# Nanobody changes at the helix and strand surface of ribosome-binding factor A

The nanobody covers a surface of ribosome-binding factor A, from an Elusimicrobiota bacterium, where a helix lies alongside β-strands and their adjoining loops. Leucine side chains and polar groups are interspersed across it. All structures and binding effects described here come from computation and have yet to be checked by experiment.

Target sequence: MISRRLERVNELLLREIANFVLENQPPDTGLLTFTSVKTTDDLMSARVFYSVLGSDAEKTRAAEALNGMKYDLTRSMRRLESLRRIPVLEFVWDETPERAARINELIQRIHTEEPPPPAPRRRKRPEGQ

Starting nanobody: QVQLVESGGGLVQAGGSLRLSCAASGITSSINIMGWYRQAPGKERELVAGIYIRIGRTYYADSVKGRFTISRDNAKNTVYLQMNSLKPEDTAVYYCAAQVLGGGLFAYWGQGTQVTVSS

The predicted pose of the binder on its target:
């Protein structure tokens, strides 16, 4: 369970990081978004979870771009008077949004594309998840 | 909280053009990205284009670069997909999708609009 103070810090960091990256993101880095921030209680470090839709090359370039922005991003955030400490940032790939999007896609195929199926079900086979 | 309605699909000859629209309603100020996916029969849904609503930066899949243009009208909470130089391979159901910052990737989806490109 997370305190209200940490929730507010996480929300602030998420917004500030997303805005900075949006303004400074290089080309060919896919559709990059941030899914959550998890800051330690002492505000010394924060894990910043992100996801990218795009090719494998675009995903690699996005990770490199994020790490290359860390210094300037941290400098930018030091101007925020609402934080006495800027945590050390670690960008972490978040696989959860891709798994959720895939599940949504399967559900929509059942409701929108496939009429009531009269015949064999391809989705019966187990999937490695 | 967010509803998406697509329009503009139809039948068009190869080489022709179509413009799709997606109107968003509900709590639209929370939208970070709007995008277009497409799904051809028997194939997986694929991302076609996306746009960051606040600043207008765009993304395109390689298969549509140079032919498709995504744009926004924030006053109308609407995004558009201008599809030029259409090919039979572009035949699919096109879905509008929206992403909220801090949420999953695309959590809100429209019902889809059919685009059919004839030879």
């Amino acid at each position: 369970m997370i305190s209200r103070r940490l929730e507010r810090v996480n929300e602030l960091l998420l917004r500030e990081i997303a805005n900075f990256v949006l303004e400074n993101q290089p080309p060919d880095t896919g559709l990059l978004t941030f899914t959550s921030v998890k800051t330690t209680d002492d505000l010394m470090s924060a894990r910043v979870f992100y996801s990218v839709l795009g090719s494998d090359a675009e995903k690699t370039r996005a990770a490199e771009a994020l790490n290359g922005m860390k210094y300037d991003l941290t400098r930018s955030m030091r101007r925020l008077e609402s934080l006495r400490r800027i945590p050390v940032l670690e960008f972490v790939w978040d696989e959860t949004p891709e798994r959720a999007a895939r599940i949504n896609e399967l559900i929509q195929r059942i409701h929108t594309e496939e009429p009531p199926p009269p015949a064999p079900r391809r989705r019966k086979r187990p999937e490695g998840q | 909280q967010v509803q998406l309605v697509e329009s503009g699909g139809g039948l068009v000859q190869a080489g022709g053009s179509l413009r799709l629209s997606c109107a968003a309603s509900g709590i639209t100020s929370s939208i970070n990205i709007m995008g277009w996916y497409r799904q051809a029969p028997g194939k997986e849904r694929e991302l076609v284009a996306g746009i960051y609503i606040r600043i207008g930066r765009t993304y395109y899949a390689d298969s549509v670069k140079g032919r498709f243009t995504i744009s926004r009208d924030n006053a109308k909470n609407t995004v558009y997909l201008q599809m030029n130089s259409l090919k039979p391979e572009d035949t699919a159901v096109y879905y509008c999708a929206a992403q909220v910052l801090g949420g999953g990737l695309f959590a809100y989806w429209g019902q889809g609009t059919q685009v059919t490109v004839s030879s």

Residues are numbered sequentially along each chain, without an antibody numbering scheme. The binder's CDR1 meets the strand carrying target Leu31 and Thr33, CDR2 reaches from that strand to target Leu22 on the helix, and CDR3 extends toward target Ala18, Phe34 and Leu53. Each trial is compared with the baseline, the best design up to that point.

## The strand around target Leu31 and Thr33

When Q99R is introduced in CDR3, the predicted complex is weaker. Binder Gln99 both rests against target Thr33 and hydrogen-bonds to it. Arginine keeps the contact but loses the bond, and the binder moves. The shorter, neutral amide seems better placed to meet the threonine. The baseline keeps Gln99.

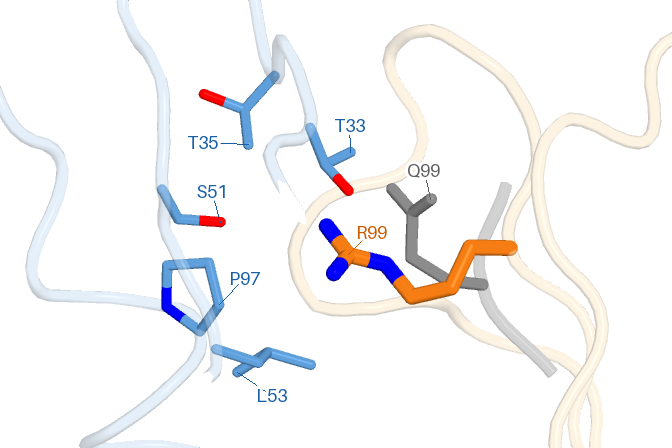
Q99R near target Thr33, Thr35 and Leu53, with the old side chain in gray, the new one in orange and target residues in blue. Only one of the repeated predictions is pictured each time, with dashes for its possible hydrogen bonds; the text follows the consensus of the predictions, so the two can differ.

G50M in the binder's CDR2 is expected to lower affinity sharply. Glycine only grazes target Leu31, whereas methionine presses against it. The binder is displaced, and although its Arg57 gains contact with target Gln25, its Leu47 leaves target Leu53, its Leu101 leaves target Phe34, and its Arg54 loses a salt bridge to target Glu23. The added bulk probably acts as a wedge, so the change is dropped.

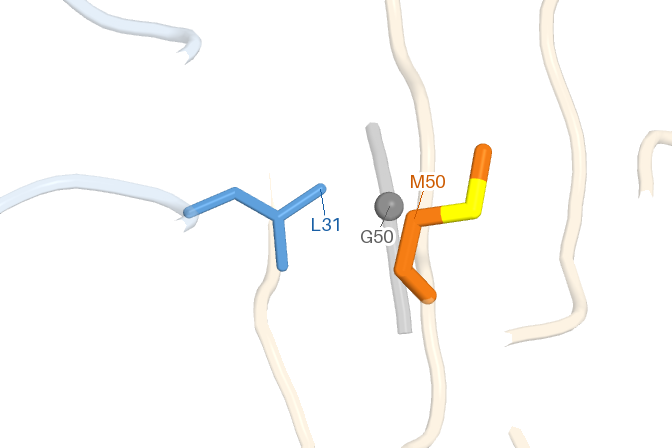
G50M beside target Leu31.

What G50K+Y59A+L101F does to predicted binding is weaken it greatly, and the variant cannot be placed reliably on the target. In the baseline, binder Tyr59 lies against target Gly30, Leu31 and Glu58 and hydrogen-bonds to the glutamate, while binder Leu101 meets target Ala18 and Phe34. Alanine removes the ring, lysine brings bulk and charge next to target Leu31, and phenylalanine enlarges a side chain already in contact. Any of these could contribute, and none is retained.

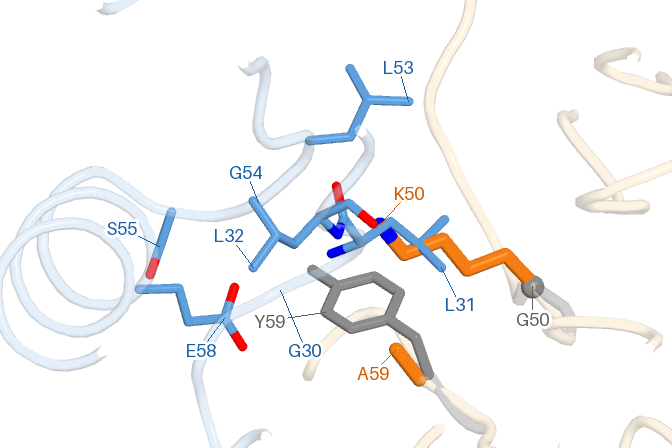
Y59A and G50K, with the variant laid onto the baseline pose, near target Gly30, Leu31 and Glu58.

## The target helix and the adjoining strand

When R57N+G102L+L105F is introduced, the modelled complex is much weaker. Binder Arg57 and Gly102 hydrogen-bond to the backbones of target Leu22 and Phe34, respectively, and their replacements make only glancing contacts. Binder Leu105 sits against target Leu53 and Pro97, but phenylalanine finds no stable partner. As the binder moves, its Asn32 and Gln99 also lose interactions with target Thr33, and its Leu101 leaves target Ala18. The damage cannot be assigned to one change, and the baseline stands.

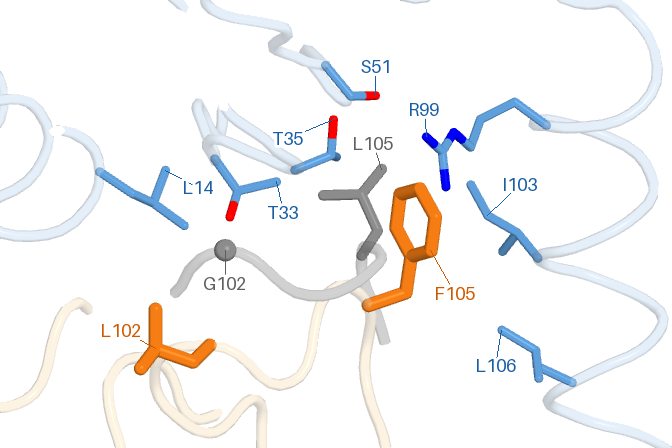
L105F and G102L near target Leu14, Thr33 and Thr35.

N32G+L101R+L105F in the binder is expected to lower affinity. Glycine cannot make the side-chain hydrogen bond that binder Asn32 forms with target Thr33. Arginine at 101 gives up the nonpolar contact with target Ala18 and Phe34 and merely brushes the helix. The binder adopts a different orientation, in which its Phe105 meets target Leu14, Phe34 and Thr35. These new contacts apparently do not repay the losses, and the set is discarded.

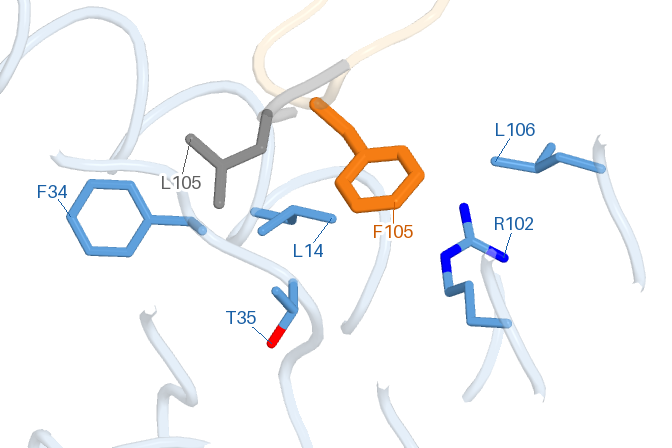
L105F, with the old binder laid onto the new pose, near target Leu14, Phe34 and Thr35.

What R54L does to computed binding is weaken it. Binder Arg54, in CDR2, forms a salt bridge with target Glu23, whereas leucine only skims target Asn19. The binder also shifts, separating its Leu101 from target Phe34. This polar part of the helix seems to suit a positive charge better than a hydrocarbon, and Arg54 stays.

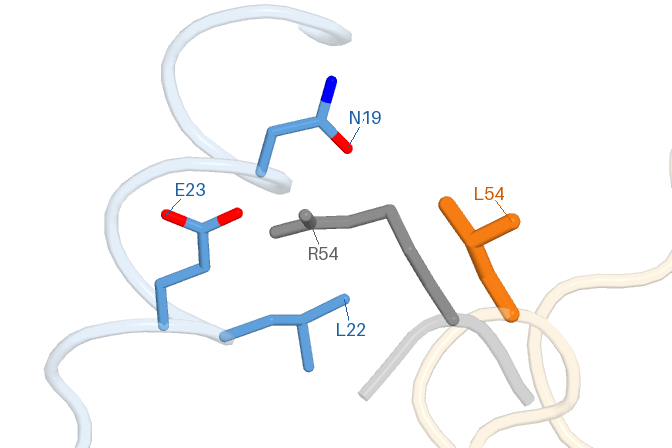
R54L beside target Asn19, Leu22 and Glu23.

## CDR2 over target Leu22 and Leu31

When Y52R is introduced, the predicted complex is far weaker, with no dependable binding arrangement. The ring of binder Tyr52 spans target Leu22 and Leu31, and the residue hydrogen-bonds to the backbone of target Leu32. Arginine can donate hydrogen bonds, but its flexible, charged side chain is probably a poor fit between the leucines. The tyrosine is kept.

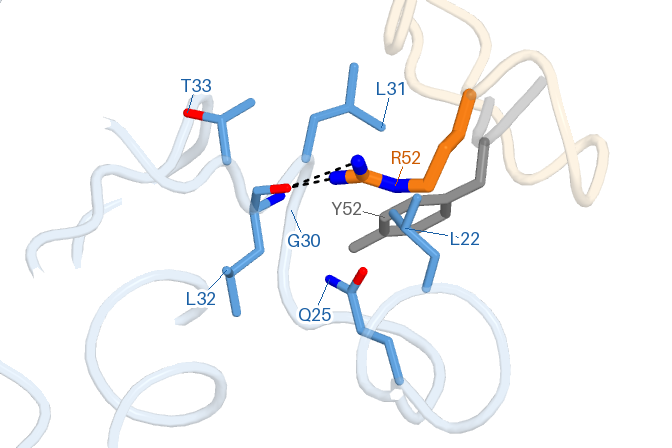
Y52R among target Leu22, Leu31 and Leu32.

N32Y+Y52R+R57I in the binder is expected to lower affinity severely, again leaving its placement uncertain. The set replaces binder residues that hydrogen-bond to target Thr33, Leu32 and Leu22, respectively. Y52R alone already has a comparable effect, so the trial says little about the other changes. None is carried forward.

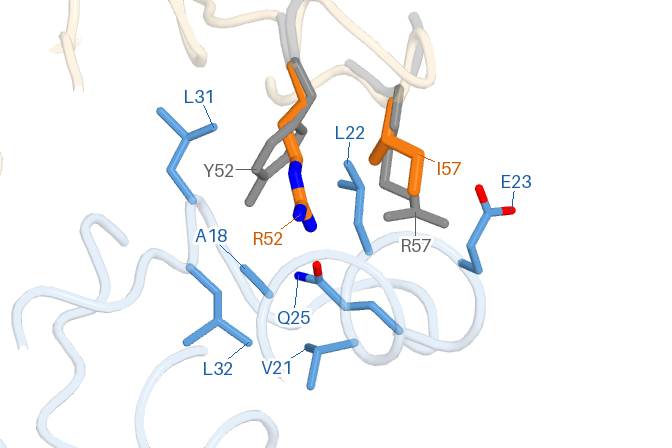
Y52R and R57I, with the variant laid onto the baseline pose, near target Leu22, Gln25 and Leu31.

What Y59W does to predicted binding is strengthen it. Tryptophan preserves the tyrosine's contacts with target Gly30, Leu31 and Glu58, including the hydrogen bond to the glutamate, and also reaches target Gly54. With the binder repositioned, its Tyr52 and Arg57 both gain hydrogen bonds to target Gln25. The broader ring likely covers the glycine-lined surface more fully while still offering a donor through its NH group. This variant becomes the baseline.

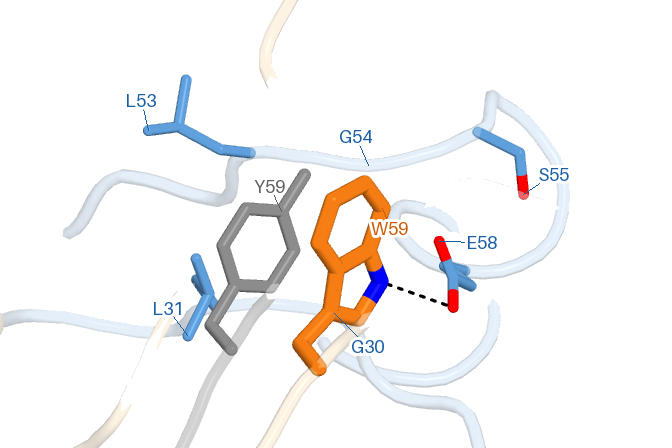
Y59W near target Gly30, Leu31, Gly54 and Glu58.

When R57L is introduced into this baseline, the modelled complex is weaker. Binder Arg57 now hydrogen-bonds to target Gln25 as well as the backbone of target Leu22. Leucine makes neither bond and retains only a faint contact with the glutamine as the binder shifts. The position appears to need a long hydrogen-bond donor, and arginine remains.

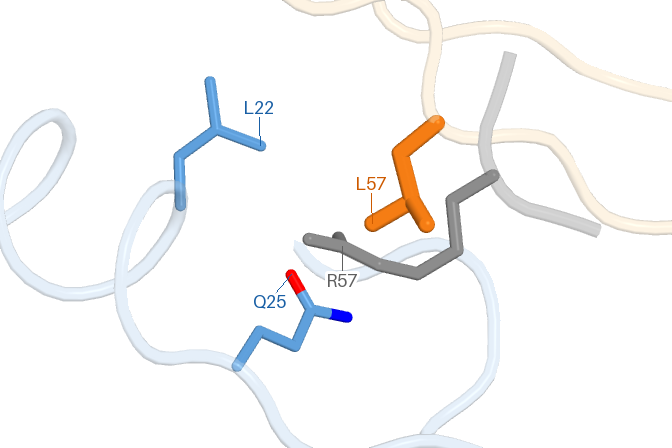
R57L beside target Leu22 and Gln25.

Y52Q in the binder is expected to lower affinity. Glutamine still touches target Leu22, but loses the tyrosine's contact with target Leu31 and its hydrogen bonds to target Gln25 and Leu32. In the altered complex, binder Arg57 trades its bond to target Gln25 for one to the backbone of target Pro26 and meets target Leu31, while binder Trp59 leaves target Gly30. Glutamine presumably lacks the ring's breadth and reach, and it is not adopted.

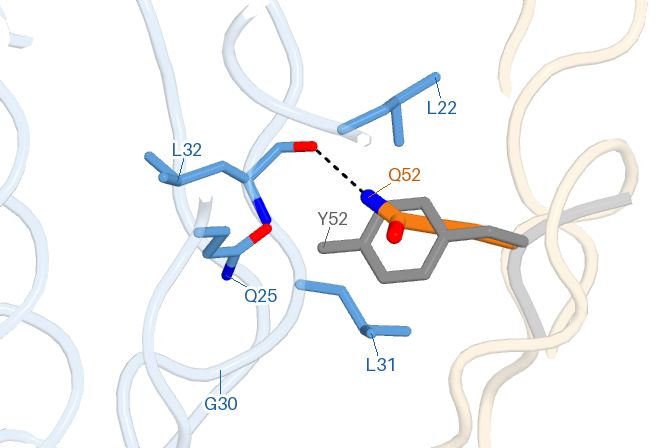
Y52Q among target Leu22, Gln25, Leu31 and Leu32.

## CDR3 and the neighbouring loops

What R57P+G103D+F106I does to computed binding is weaken it drastically, with no trustworthy placement of the binder. Proline cannot supply the hydrogen bonds of binder Arg57 and constrains the backbone. Aspartate adds charge where binder Gly103 lightly touches target Thr35, and isoleucine replaces the ring that rests on target Leu53. Their separate effects are unresolved, and the baseline is unchanged.

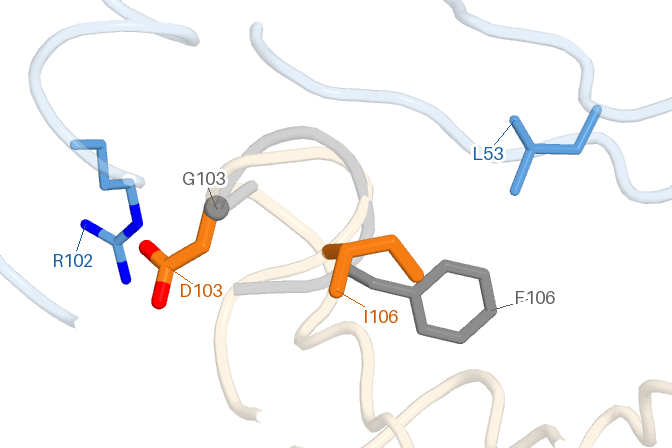
F106I and G103D, with the variant laid onto the baseline pose, near target Leu53 and Arg102.

When G102Y is introduced, the predicted complex is weaker. The backbone hydrogen bond between binder Gly102 and target Phe34 disappears, the binder moves, and the tyrosine makes no lasting contact. Leucine at this position also lost the bond, which suggests that glycine permits a close approach or loop shape that large residues do not. Gly102 is retained.

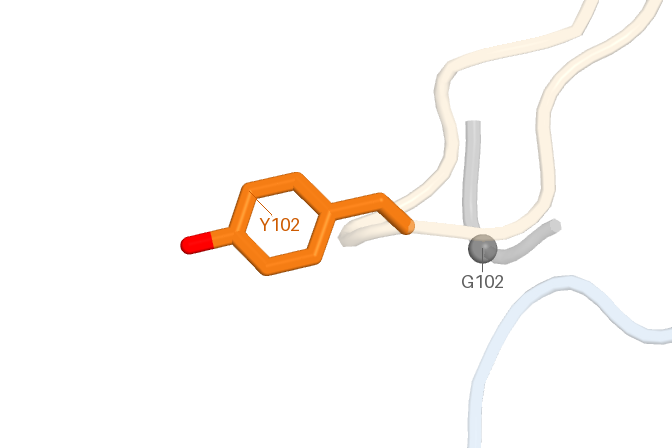
G102Y, with the old binder laid onto the new pose and no target residue close enough to be drawn.

Y52F+Q99T+L101Y in the binder is expected to lower affinity greatly. Phenylalanine keeps the contacts with target Leu22 and Leu31 but, lacking a hydroxyl, loses the bonds to target Gln25 and Leu32. Threonine touches target Thr33 without bonding to it, and tyrosine at 101 keeps target Ala18 but loses target Leu14, which the baseline leucine reaches. The shifted binder gains nonpolar contacts with target Leu31 and Thr33, yet its Gly102 loses the bond to target Phe34 and its Trp59 leaves target Gly54. Lost hydrogen bonds are a plausible cause, though no change is isolated. The set is dropped.

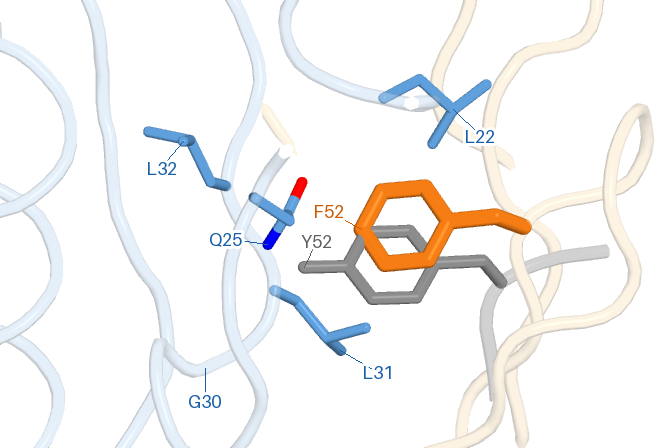
Y52F among target Leu22, Gln25, Leu31 and Leu32.

What Y108F does to predicted binding is leave it about as is. Neither ring at this CDR3 position makes a persistent contact with the target, so the hydroxyl seems to matter little, even though the binder shifts. The baseline keeps Tyr108.

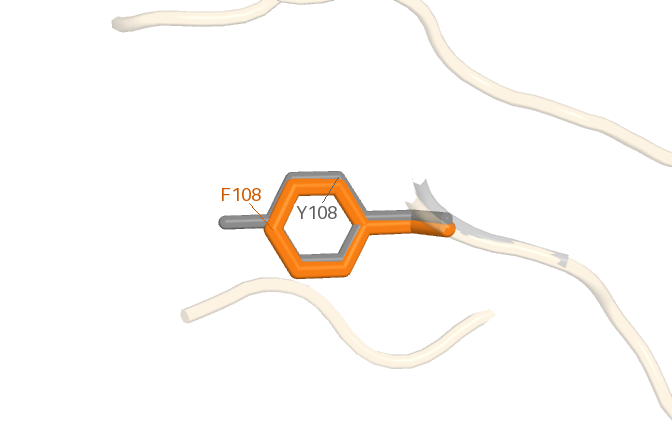
Y108F, with the old binder laid onto the new pose and no target residue near enough to be shown.

When I33V+R57I+L105I is introduced, the modelled complex is much weaker. The shorter valine in CDR1 loses target Leu31 and only grazes target Thr33. Isoleucine at 57 exchanges the arginine's hydrogen bonds for contact with target Arg15 and Asn19, and isoleucine at 105 meets target Thr96 instead of Leu53. Binder Arg54 also separates from target Leu22 and Glu23, and binder Trp59 from target Gly30. Although two of the changes are conservative, the binder appears to slide out of register, and the set is not kept.

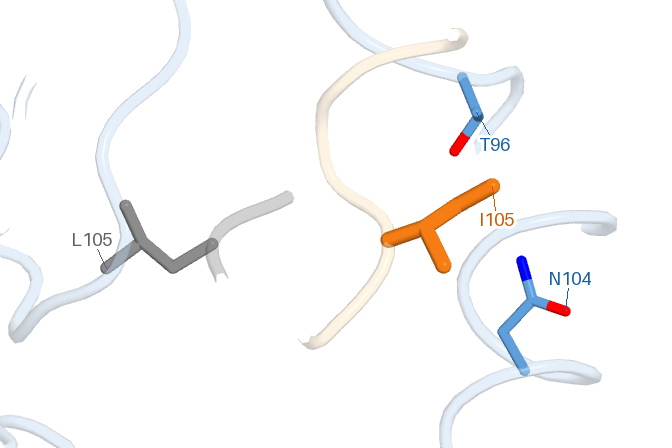
L105I, with the old binder laid onto the new pose, near target Thr96 and Asn104.

I55V+G104S+F106H in the binder is expected to raise affinity. Valine preserves the CDR2 isoleucine's contact with target Leu22. In CDR3, serine loses the glycine's light contact with target Thr33 and Thr35, and histidine only brushes target Leu53 and Pro97, whereas phenylalanine lay firmly against Leu53. As the binder resettles, its Ile33 gains contact with target Thr33 and its Arg54 leaves target Leu22. The contacts do not explain the gain, and no single change can be credited. The whole set is carried forward.

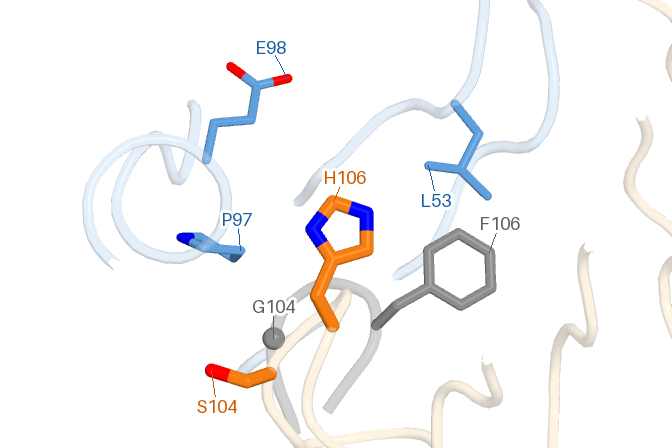
F106H and G104S, with the old binder laid onto the new pose, near target Leu53, Pro97 and Glu98.

## The resulting complex

The best design overall carries I55V+Y59W+G104S+F106H. It is predicted to bind far better than the starting nanobody, and its interface is modelled with confidence.

Final nanobody: QVQLVESGGGLVQAGGSLRLSCAASGITSSINIMGWYRQAPGKERELVAGIYIRVGRTWYADSVKGRFTISRDNAKNTVYLQMNSLKPEDTAVYYCAAQVLGGSLHAYWGQGTQVTVSS

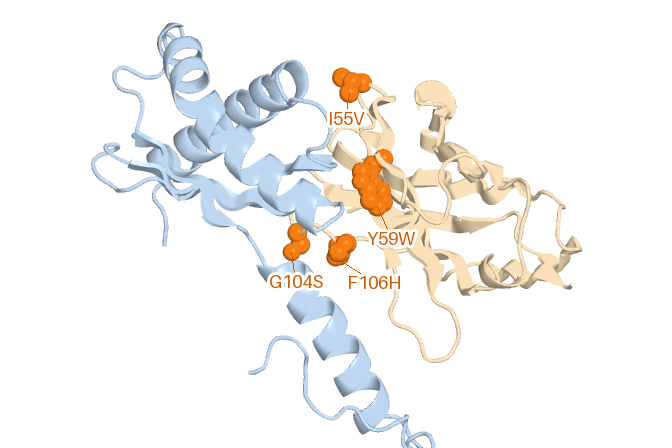
The whole final complex, with the target in pale blue, the binder in pale orange and the side chains that differ from the start as orange spheres.

## What the target wants from a binder

The predictions favor aromatic residues that also hydrogen-bond around target Leu31: tyrosine at binder position 52, reaching target Leu22, Gln25 and Leu32, and tryptophan at 59, reaching target Gly54 and Glu58. They favor a long donor, arginine, at binder position 57 for target Gln25 and the Leu22 backbone. Arginine also outperforms leucine at binder position 54, although its salt bridge is not among the final design's main contacts.

Along the strand, the favored designs keep the amides of binder Asn32 and Gln99 against target Thr33, and binder Gly102 against the backbone of target Phe34. Aliphatic side chains complete the interface: binder Ile33 on target Leu31 and Thr33, Val55 on target Leu22, Leu101 on target Leu14, Ala18 and Phe34, and Leu47 and Leu105 on target Leu53. These nonpolar positions were changed only in combinations or not at all, so their individual requirements are less certain.

The predictions argue against bulk at binder positions 50 and 102, against arginine at 52 or 99, and against trading the polar reach of 54 or 57 for a hydrocarbon. On this surface, new nonpolar contacts are not expected to compensate for displacing the established hydrogen bonds.